Fitting a helical minibinder to 7-carboxy-7-deazaguanine synthase

The site on this bacterial enzyme, 7-carboxy-7-deazaguanine synthase, poses a problem of mixed chemistry. Leucine, phenylalanine and methionine side chains lie among basic residues and exposed backbone groups, so a binder has to cover greasy surface without stranding the polar atoms beside it. All the structures here are predictions, and every effect on binding is judged by computation on those models, not by measurement.

The target sequence is: MTAKIVEIFHSLQGEGLFLGQETTFVRFLGCNLFCSYCDTLYARDEKRAAEMTLDQVLSAVSLTAKPGQFVSLTGGEPLLWAKFVAGLGPRLRECGLRVYLETNGTLVKEMAVLSDKVDAVAMDIKPPSDCGQQLWDTHREFLELVKDRAFVKLVITSGILPDEVERAAGLVAGVGRGIPLVLQPASGELAPDMGLVRKYQAAASRQLDDVKIIFQMHKRWGVR

The 81-residue starting binder is: MDPRLRRLVRRLAEIARRLGLDADEVERLAERYDDPEAAGKFFDALNYMVNRVKDPEDFDLIERVAFRFWDEVIREARRRR

Folding the sequences together gives this model.
């Protein structure tokens, strides 16, 4: 069993609830969405990917990862490789590593195959203004599967609509009011007005217990 | 530590005090950017503050500190390689 891997590298986690923690990243090739805000477009370039076995990925991760640290399964969309991820997770745990899935929250059947083989999940909500699709029901189904170990991340671009922020907060609250919602301001040309991000935080907090603004550090500085 | 970052952290400490945090600890954590545990605690403090301040100028200061502090942490991580 193999997967196409764009890169494996060790760095500090630059986003989400585990920001600042030493993490080894495994970036999978491909994605099932084409979002207007995507800062990892190179993860779609097949020329950048190598075909790797489970043992080859484990060997590469072992060069830098230490027991107790996270290994981030990211990409593109890592759930395009769900069978491989399901095989990899237990092997990483046997090495004393914590398995962290970063996902666009759309591949529900694939997530069900993983079951409990990942320890933490960062699930995006992709609003129509970003991805051109109505994914609300799909995101809700995905979140139901992972609610005991997930936080939700919503990238706030200059193009996001207030109704989309309200809808995202309602979606998360409907699954569990205690599920953290992270509002992540976009970088670059799609960066939002920060006063507006604060207003979105206040609005979302009417429905949820834990709404945080967390900046995306590693993308702004070009650090992997 | 970058002198510009140190000046910003002093200003941040005033925000920290207004929010009920230990301002001296916030400054001390910033100076320990070469320790991943201390860096993590400093990011936790920044996230706590950015989510509670109301003034746009305070928000801007916290953002500026966050990005400059990240640069110091990454520079130190590269030096250890």
């Amino acid at each position: 069993m193999t997967a196409k891997i764009v890169e494996i590298f060790h760095s500090l986690q630059g986003e989400g609830l585990f920001l600042g923690q030493e993490t080894t990243f495994v970036r999978f090739l491909g994605c099932n969405l084409f979002c207007s805000y995507c800062d990892t477009l190179y993860a779609r370039d097949e020329k950048r990917a190598a075909e790797m076995t489970l043992d080859q990925v484990l060997s590469a991760v072992s060069l830098t990862a230490k027991p107790g640290q996270f290994v981030s399964l990211t990409g593109g969309e890592p759930l395009l490789w769900a069978k491989f991820v399901a095989g990899l997770g237990p092997r990483l745990r046997e090495c004393g590593l914590r398995v962290y899935l970063e996902t666009n929250g759309t591949l529900v059947k694939e997530m069900a195959v993983l079951s409990d083989k990942v320890d933490a999940v960062a699930m995006d909500i992709k609003p129509p203004s970003d991805c051109g699709q109505q994914l609300w029901d799909t995101h809700r189904e995905f979140l139901e599967l992972v609610k005991d170990r997930a936080f939700v991340k919503l990238v706030i671009t200059s193009g996001i609509l207030p109704d989309e922020v309200e809808r995202a907060a309602g979606l998360v609250a409907g699954v569990g009011r205690g599920i953290p919602l992270v509002l992540q301001p976009a970088s670059g040309e799609l960066a939002p007005d920060m006063g507006l991000v604060r207003k979105y935080q206040a609005a979302a907090s009417r429905q949820l217990d834990d709404v945080k603004i967390i900046f995306q550090m590693h993308k702004r500085w070009g650090v992997r | 530590m970058d002198p510009r970052l140190r000046r910003l952290v002093r200003r941040l400490a005033e925000i920290a005090r207004r929010l009920g945090l230990d301002a001296d600890e916030v400054e001390r954590l910033a100076e320990r950017y070469d320790d991943p545990e201390a860096a993590g605690k400093f990011f936790d403090a920044l996230n706590y503050m950015v989510n509670r301040v109301k003034d746009p100028e305070d928000f801007d200061l916290i953002e500026r500190v966050a990005f400059r502090f990240w640069d110091e942490v990454i520079r130190e991580a590269r030096r250890r390689r």

The binder meets the target mainly with its third and fourth helices. On helix 3, F43 lies against target L19, V50 against F215, and N51 hydrogen-bonds to Q201 and the backbone of I213. The connecting loop passes target R198. Helix 4 then runs across target M194, F215 and M217 toward L12. Each trial mutates the best design so far, the parent, and is compared with it.

Trial 1, K54D/W70F, is expected to enhance affinity greatly. In the binder's loop, K54 offers target R198 only a backbone hydrogen bond and puts a positive charge near it, whereas D54 forms a salt bridge. On helix 4, F70 keeps the tryptophan's contacts with target L12, Q13, G14, M217 and H218, giving up W221. Binder V50 also picks up I213, while F59 loses R198. Better charge pairing and a more compact ring are both plausible contributors, and their shares cannot be separated. The double mutant becomes the parent.

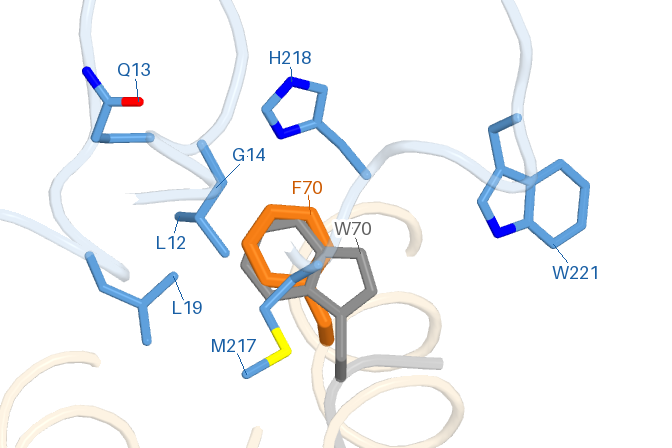
W70F beside target L12, Q13, G14, M217, H218 and W221, with the old side chain in gray, the new one in orange and the target's residues in blue. The close-ups each come from a single predicted structure, whose polar contacts are dashed; a bond that most other predictions lack is treated as absent in the text.

Trial 2 makes A77L and gives a better predicted binder. Near the end of helix 4, the alanine only grazes target E22. Leucine reaches far enough to pack against H10, S11 and E22, which suggests that it fills vacant space at the edge of the interface while still suiting the helix. Binder D71 loses a contact with W221, but the balance is favorable and L77 is carried forward.

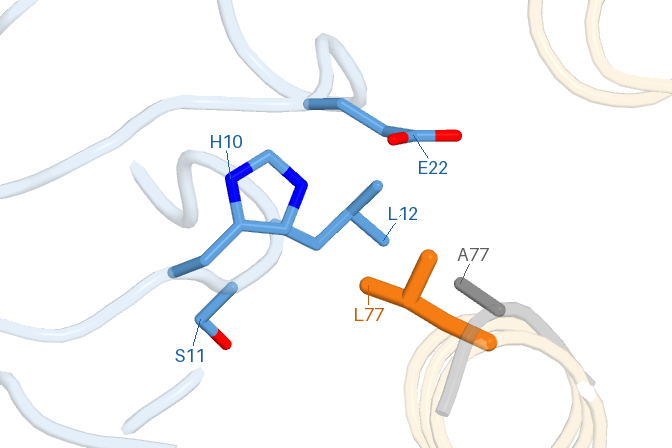
A77L with target H10, S11, L12 and E22.

In trial 3, F67L/F70K is predicted to be very harmful. The parent's F67 rests on target M217 and K219, and its F70 covers L12, Q13, G14 and M217. With both helix 4 rings gone, the binder cannot be placed with confidence, so there are no new contacts to interpret. A lysine charge against leucine and methionine is a likely cost, though the leucine at 67 may contribute. The parent stands.

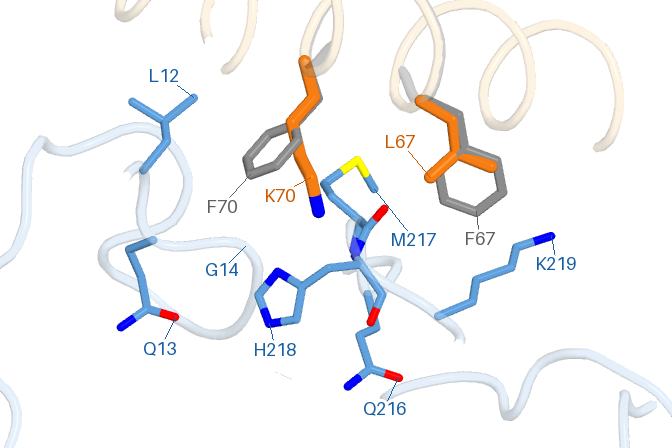
F67L/F70K laid onto the parent's pose, near target L12, Q13, G14, M217 and K219.

R52I, in trial 4, is expected to reduce affinity and is dropped. This helix 3 position makes only glancing contact with target R198, whether it holds arginine or isoleucine, so the contacts do not explain the loss. Possibly a hydrophobic, beta-branched residue suits this part of the binder's own helix less well.

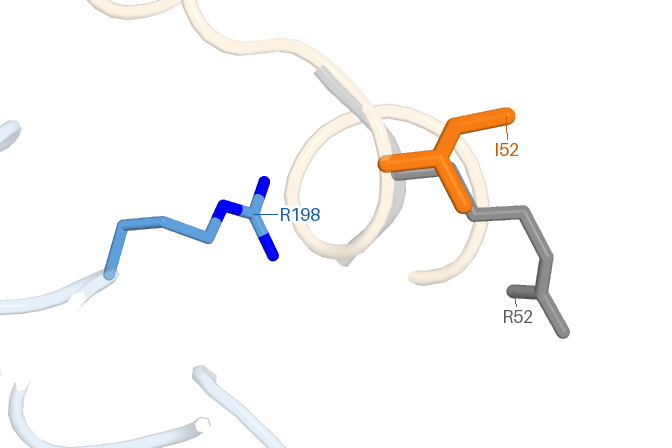
R52I beside target R198.

Trial 5 tests F70M, which is predicted to be harmless but brings no gain. Methionine keeps target L12 and M217, lets go of Q13 and G14, and reaches L19. Elsewhere, binder F43 gains M217 and I62 gains F215. A long, flexible, nonpolar chain can apparently stand in for the ring by packing a little differently. The parent retains F70.

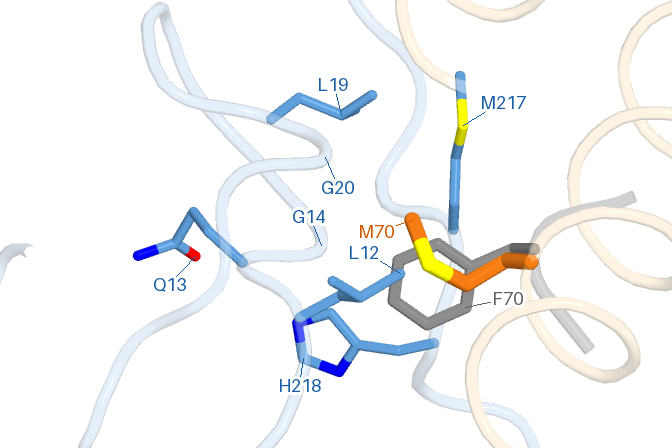
F70M among target L12, Q13, G14, L19 and M217.

With D54T/E63R, trial 6 yields a much poorer predicted binder. Threonine in the loop gives up the salt bridge and hardly reaches target R198. On helix 4, R63 still lies against F215 as the glutamate does, but it reverses the charge near the target's basic K219 and R220. Both mutations plausibly worsen the electrostatic match, and neither is kept.

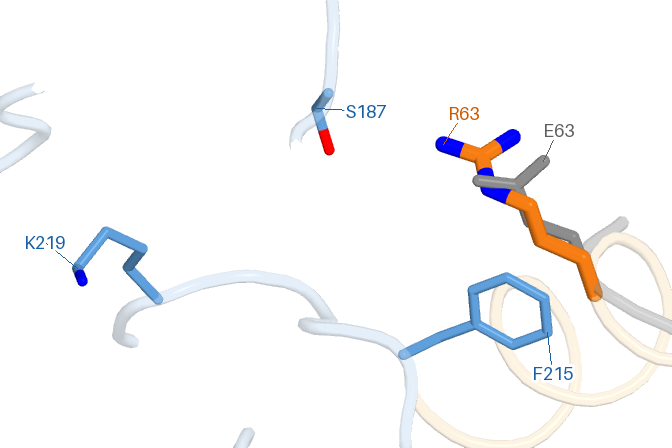
E63R with target S187, F215 and K219.

Trial 7 combines N51Q/F70K and is expected to reduce affinity sharply. The parent's N51 hydrogen-bonds to target R198, Q201 and I213 and packs against K212 and I213, while F70 covers the patch between L12 and M217. The variant has no reliable docking arrangement and is discarded. Lysine at 70 is common to this trial and trial 3, which makes it the natural suspect, although the effect of Q51 cannot be read here.

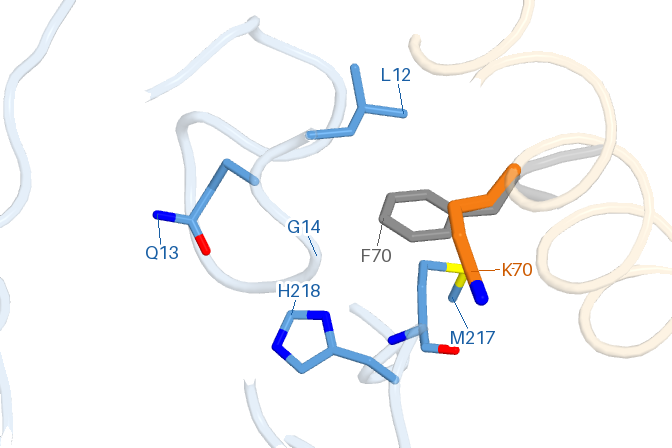
F70K laid onto the parent's pose, near target L12, Q13, G14, M217 and H218.

For A66T/F67H in trial 8, predicted affinity is essentially unchanged. Both helix 4 residues stay against target M217, and the histidine loses the phenylalanine's contact with K219. It seems that 66 has room for a slightly larger side chain and that 67 can be more polar, at least in this combination. The parent stays the same.

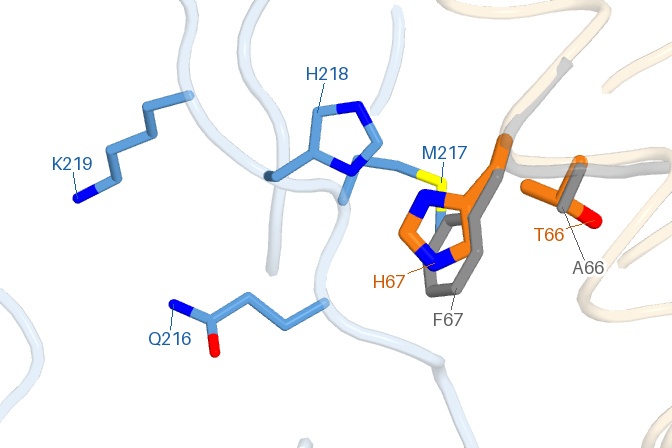
A66T/F67H with target Q216, M217, H218 and K219.

Trial 9, F67V/L77P, produces a poorer predicted binder. Valine only brushes target Q216 and M217, and proline holds no consistent contact where leucine packs on H10, S11 and E22. The binder shifts on the target, its F43 gaining M217 and its R81 losing H10. Proline lacks the amide hydrogen that a helix needs, so it may disturb the end of helix 4, but the shorter side chain at 67 could matter too. Both are set aside.

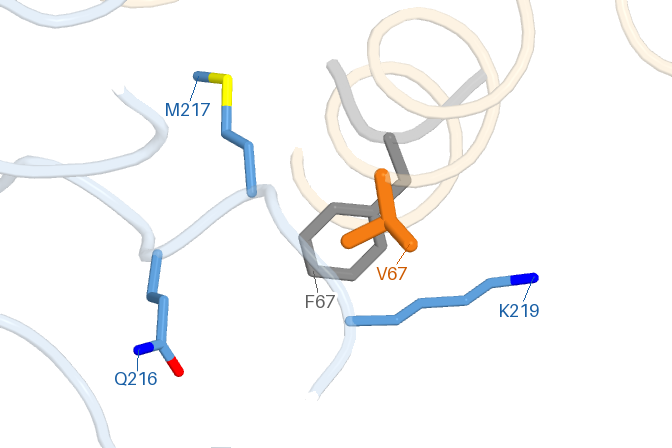
F67V beside target Q216, M217 and K219.

Trial 10 makes F70L alone, and this is predicted to be severely harmful. The ring's packing on target L12, Q13, G14 and M217 gives way to a model with no trustworthy placement of the binder. Since methionine is tolerated, hydrophobicity alone is evidently insufficient. Leucine is shorter and forked, and may lack the reach or shape for this patch. F70 stays.

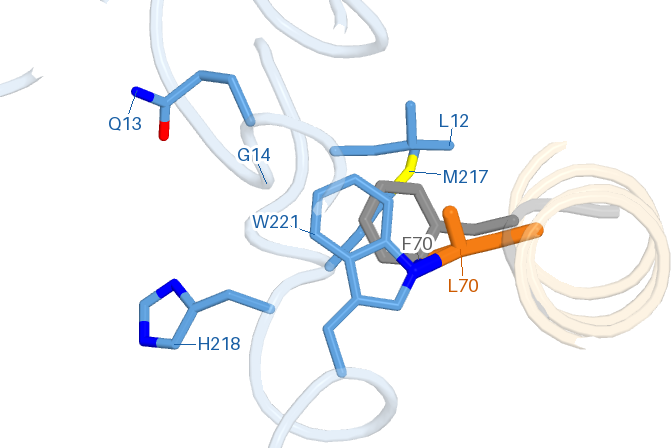
F70L with target L12, Q13, G14, M217, H218 and W221.

D54Y, the mutation in trial 11, is expected to leave affinity about where it is. The loop's salt bridge to target R198 is replaced by tyrosine packing against the same arginine. Aromatic rings often associate well with arginine, which may compensate for the lost charge pair. An acid is therefore not essential here, although the parent keeps D54.

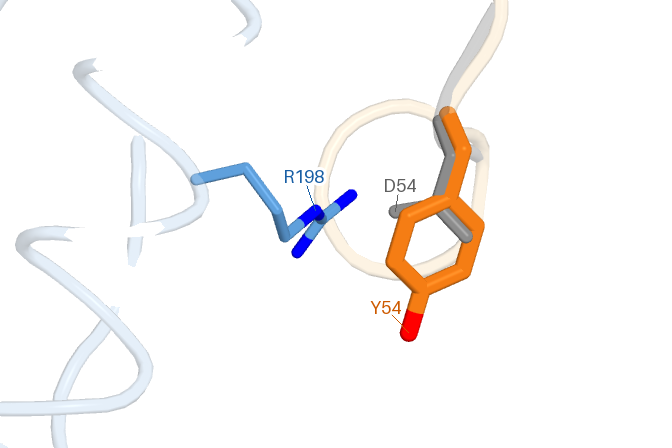
D54Y beside target R198.

In trial 12, R52K/I74L is predicted to be harmless, with no advantage over the parent. K52 skims target R198 just as the arginine does, and L74 on helix 4 takes over the isoleucine's packing on L12. Binder L77 also comes to touch L12. Each substitution preserves the character of its position, which fits the neutral result, and neither is adopted.

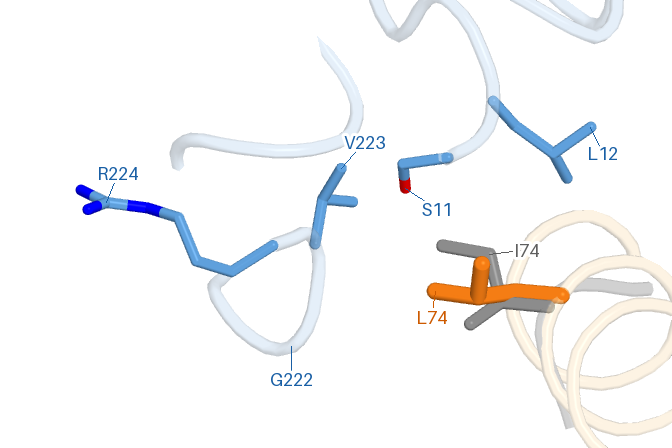
I74L with target S11, L12, V223 and R224.

Trial 13 introduces E63W/R78Q and is expected to reduce affinity substantially. Where E63 packs on target F215, tryptophan spreads over P185, P192, M194, V197 and F215. Q78, late in helix 4, touches W221 where the arginine has no stable partner. But the binder moves, and although D54, F59 and F67 find new contacts, V50 and N51 lose their backbone hydrogen bonds to R198, and N51 its packing on I213. The added surface probably comes at the cost of the helix 3 fit and the charge at 63. The parent is retained.

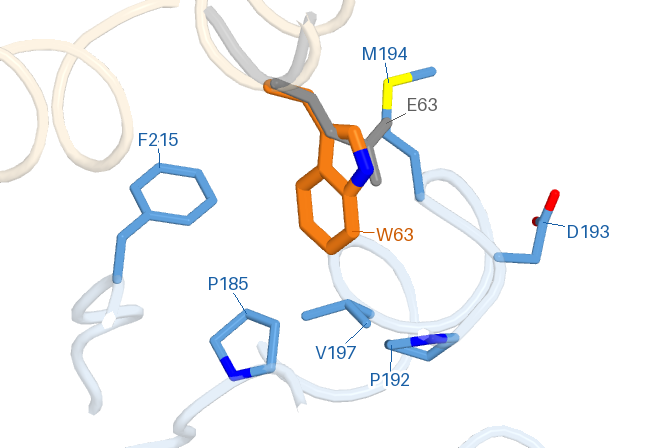
E63W with the old binder laid onto the new pose, near target P185, P192, M194, V197 and F215.

R52E/F59I makes trial 14 a poorer predicted binder, and it is not kept. E52 remains only marginally in touch with target R198, forming no salt bridge despite its charge. Early in helix 4, I59 keeps the phenylalanine's contact with M194 and adds R198, while binder V50 loses I213. That loss may matter, but the contacts do not show which mutation is responsible.

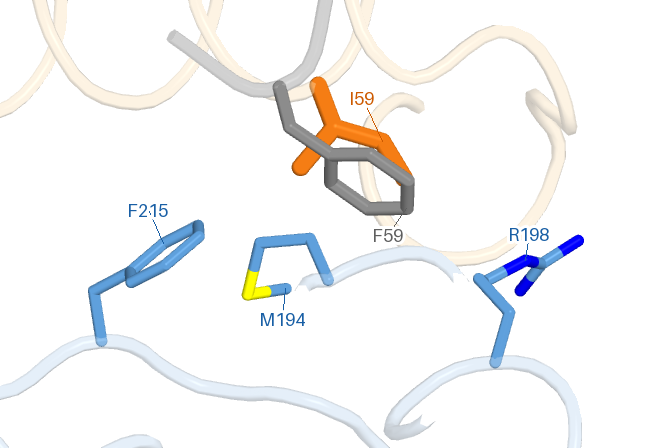
F59I with target M194, R198 and F215.

Trial 15, E63N, is predicted to be strongly harmful and is rejected. Asparagine still packs on target F215, and binder V50 again loses I213, a small difference for so large an effect. Every replacement tried at 63 removes a negative charge, and every such variant fares much worse. I infer that the glutamate complements the basic stretch at target K219 and R220. It forms a salt bridge with R220 in the starting model, though that pairing is not evident in the parent.

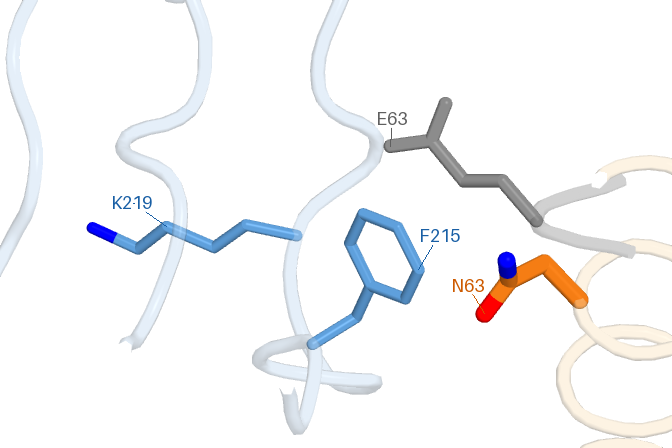
E63N beside target F215 and K219.

Trial 16 pairs N51Q/F67N and is expected to enhance affinity. On helix 3, Q51 preserves the hydrogen bonds to target R198, Q201 and the I213 backbone, along with packing on K212, but no longer packs on I213. On helix 4, N67 keeps M217, trades K219 for H218, and hydrogen-bonds to the H218 backbone, which phenylalanine's side chain cannot do. Binder F59 gains F215 and R81 loses H10. The new hydrogen bond is an attractive explanation, but neither mutation is tested alone. Both pass into the new parent.

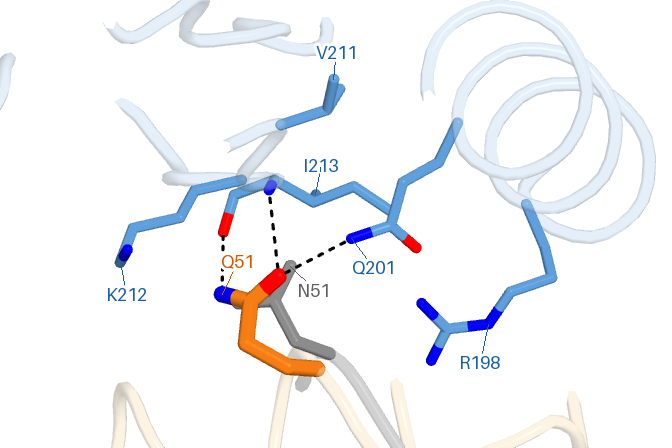
N51Q with target R198, Q201, V211, K212 and I213.

In trial 17, F70Q/L77I gives a far poorer predicted binder. In the parent, F70 covers target L12, Q13, G14 and M217, and L77 rests on E22; the variant's position on the target is too uncertain to assign contacts. Glutamine is about as long as the tolerated methionine but polar, so this fits a need for nonpolar cover at 70. Beta-branching at 77 could add to the damage. The parent is unchanged.

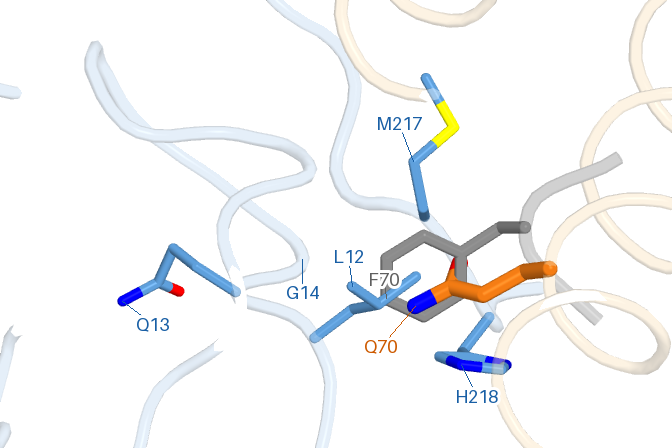
F70Q with target L12, Q13, G14, M217 and H218.

Trial 18 tries F70L in the Q51/N67 background, where it is expected to reduce affinity. This time the leucine can be seen packing on target L12, M217 and H218, but it misses Q13 and G14, and binder N67 loses its packing on H218. Methionine also misses Q13 and G14 but reaches L19, and leucine does not. The penalty is milder than in trial 10, perhaps because the newer parent is better anchored elsewhere. F70 is kept.

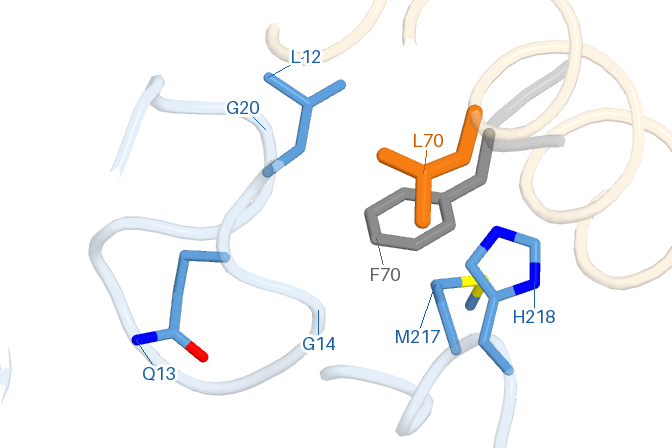
F70L with target L12, Q13, G14, G20, M217 and H218.

The best design overall is the one from trial 16, carrying N51Q/K54D/F67N/W70F/A77L. It is a far better predicted binder than the starting design, and its interface is modelled with confidence.

Its sequence is: MDPRLRRLVRRLAEIARRLGLDADEVERLAERYDDPEAAGKFFDALNYMVQRVDDPEDFDLIERVANRFFDEVIRELRRRR

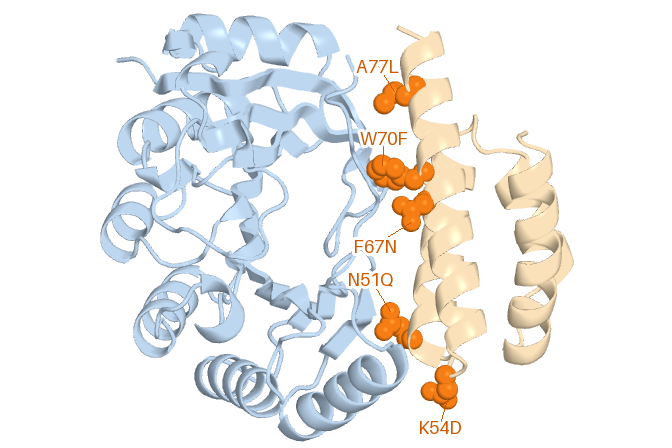
The whole final complex, with the target in pale blue, the binder in pale orange and the side chains that differ from the start as orange spheres.

The predictions favor a nonpolar side chain with enough reach at binder position 70, between target L12 and M217: phenylalanine, or methionine in its place. Around it, F43 covers target L19, V50 and F59 cover F215, A66 meets M217, and V73 and I74 meet L12. Leucine at 77 extends that packing to E22 and is preferred to alanine.

On the polar side, the models favor glutamate at 63 and a residue at 54 that engages target R198, either aspartate by charge or tyrosine by packing. They also favor an amide at 51 for Q201 and the I213 backbone. Position 67 need not be aromatic: with Q51 present, asparagine suits the H218 backbone, and binder D71 also hydrogen-bonds to H218. Position 52 appears best left as arginine or lysine, for reasons the contacts do not reveal. The predictions argue against leucine at 70 and the loss of the acid at 63. From paired mutations, and so less certainly, they also discourage lysine or glutamine at 70, proline at 77, and added bulk that displaces helix 3 from its hydrogen bonds.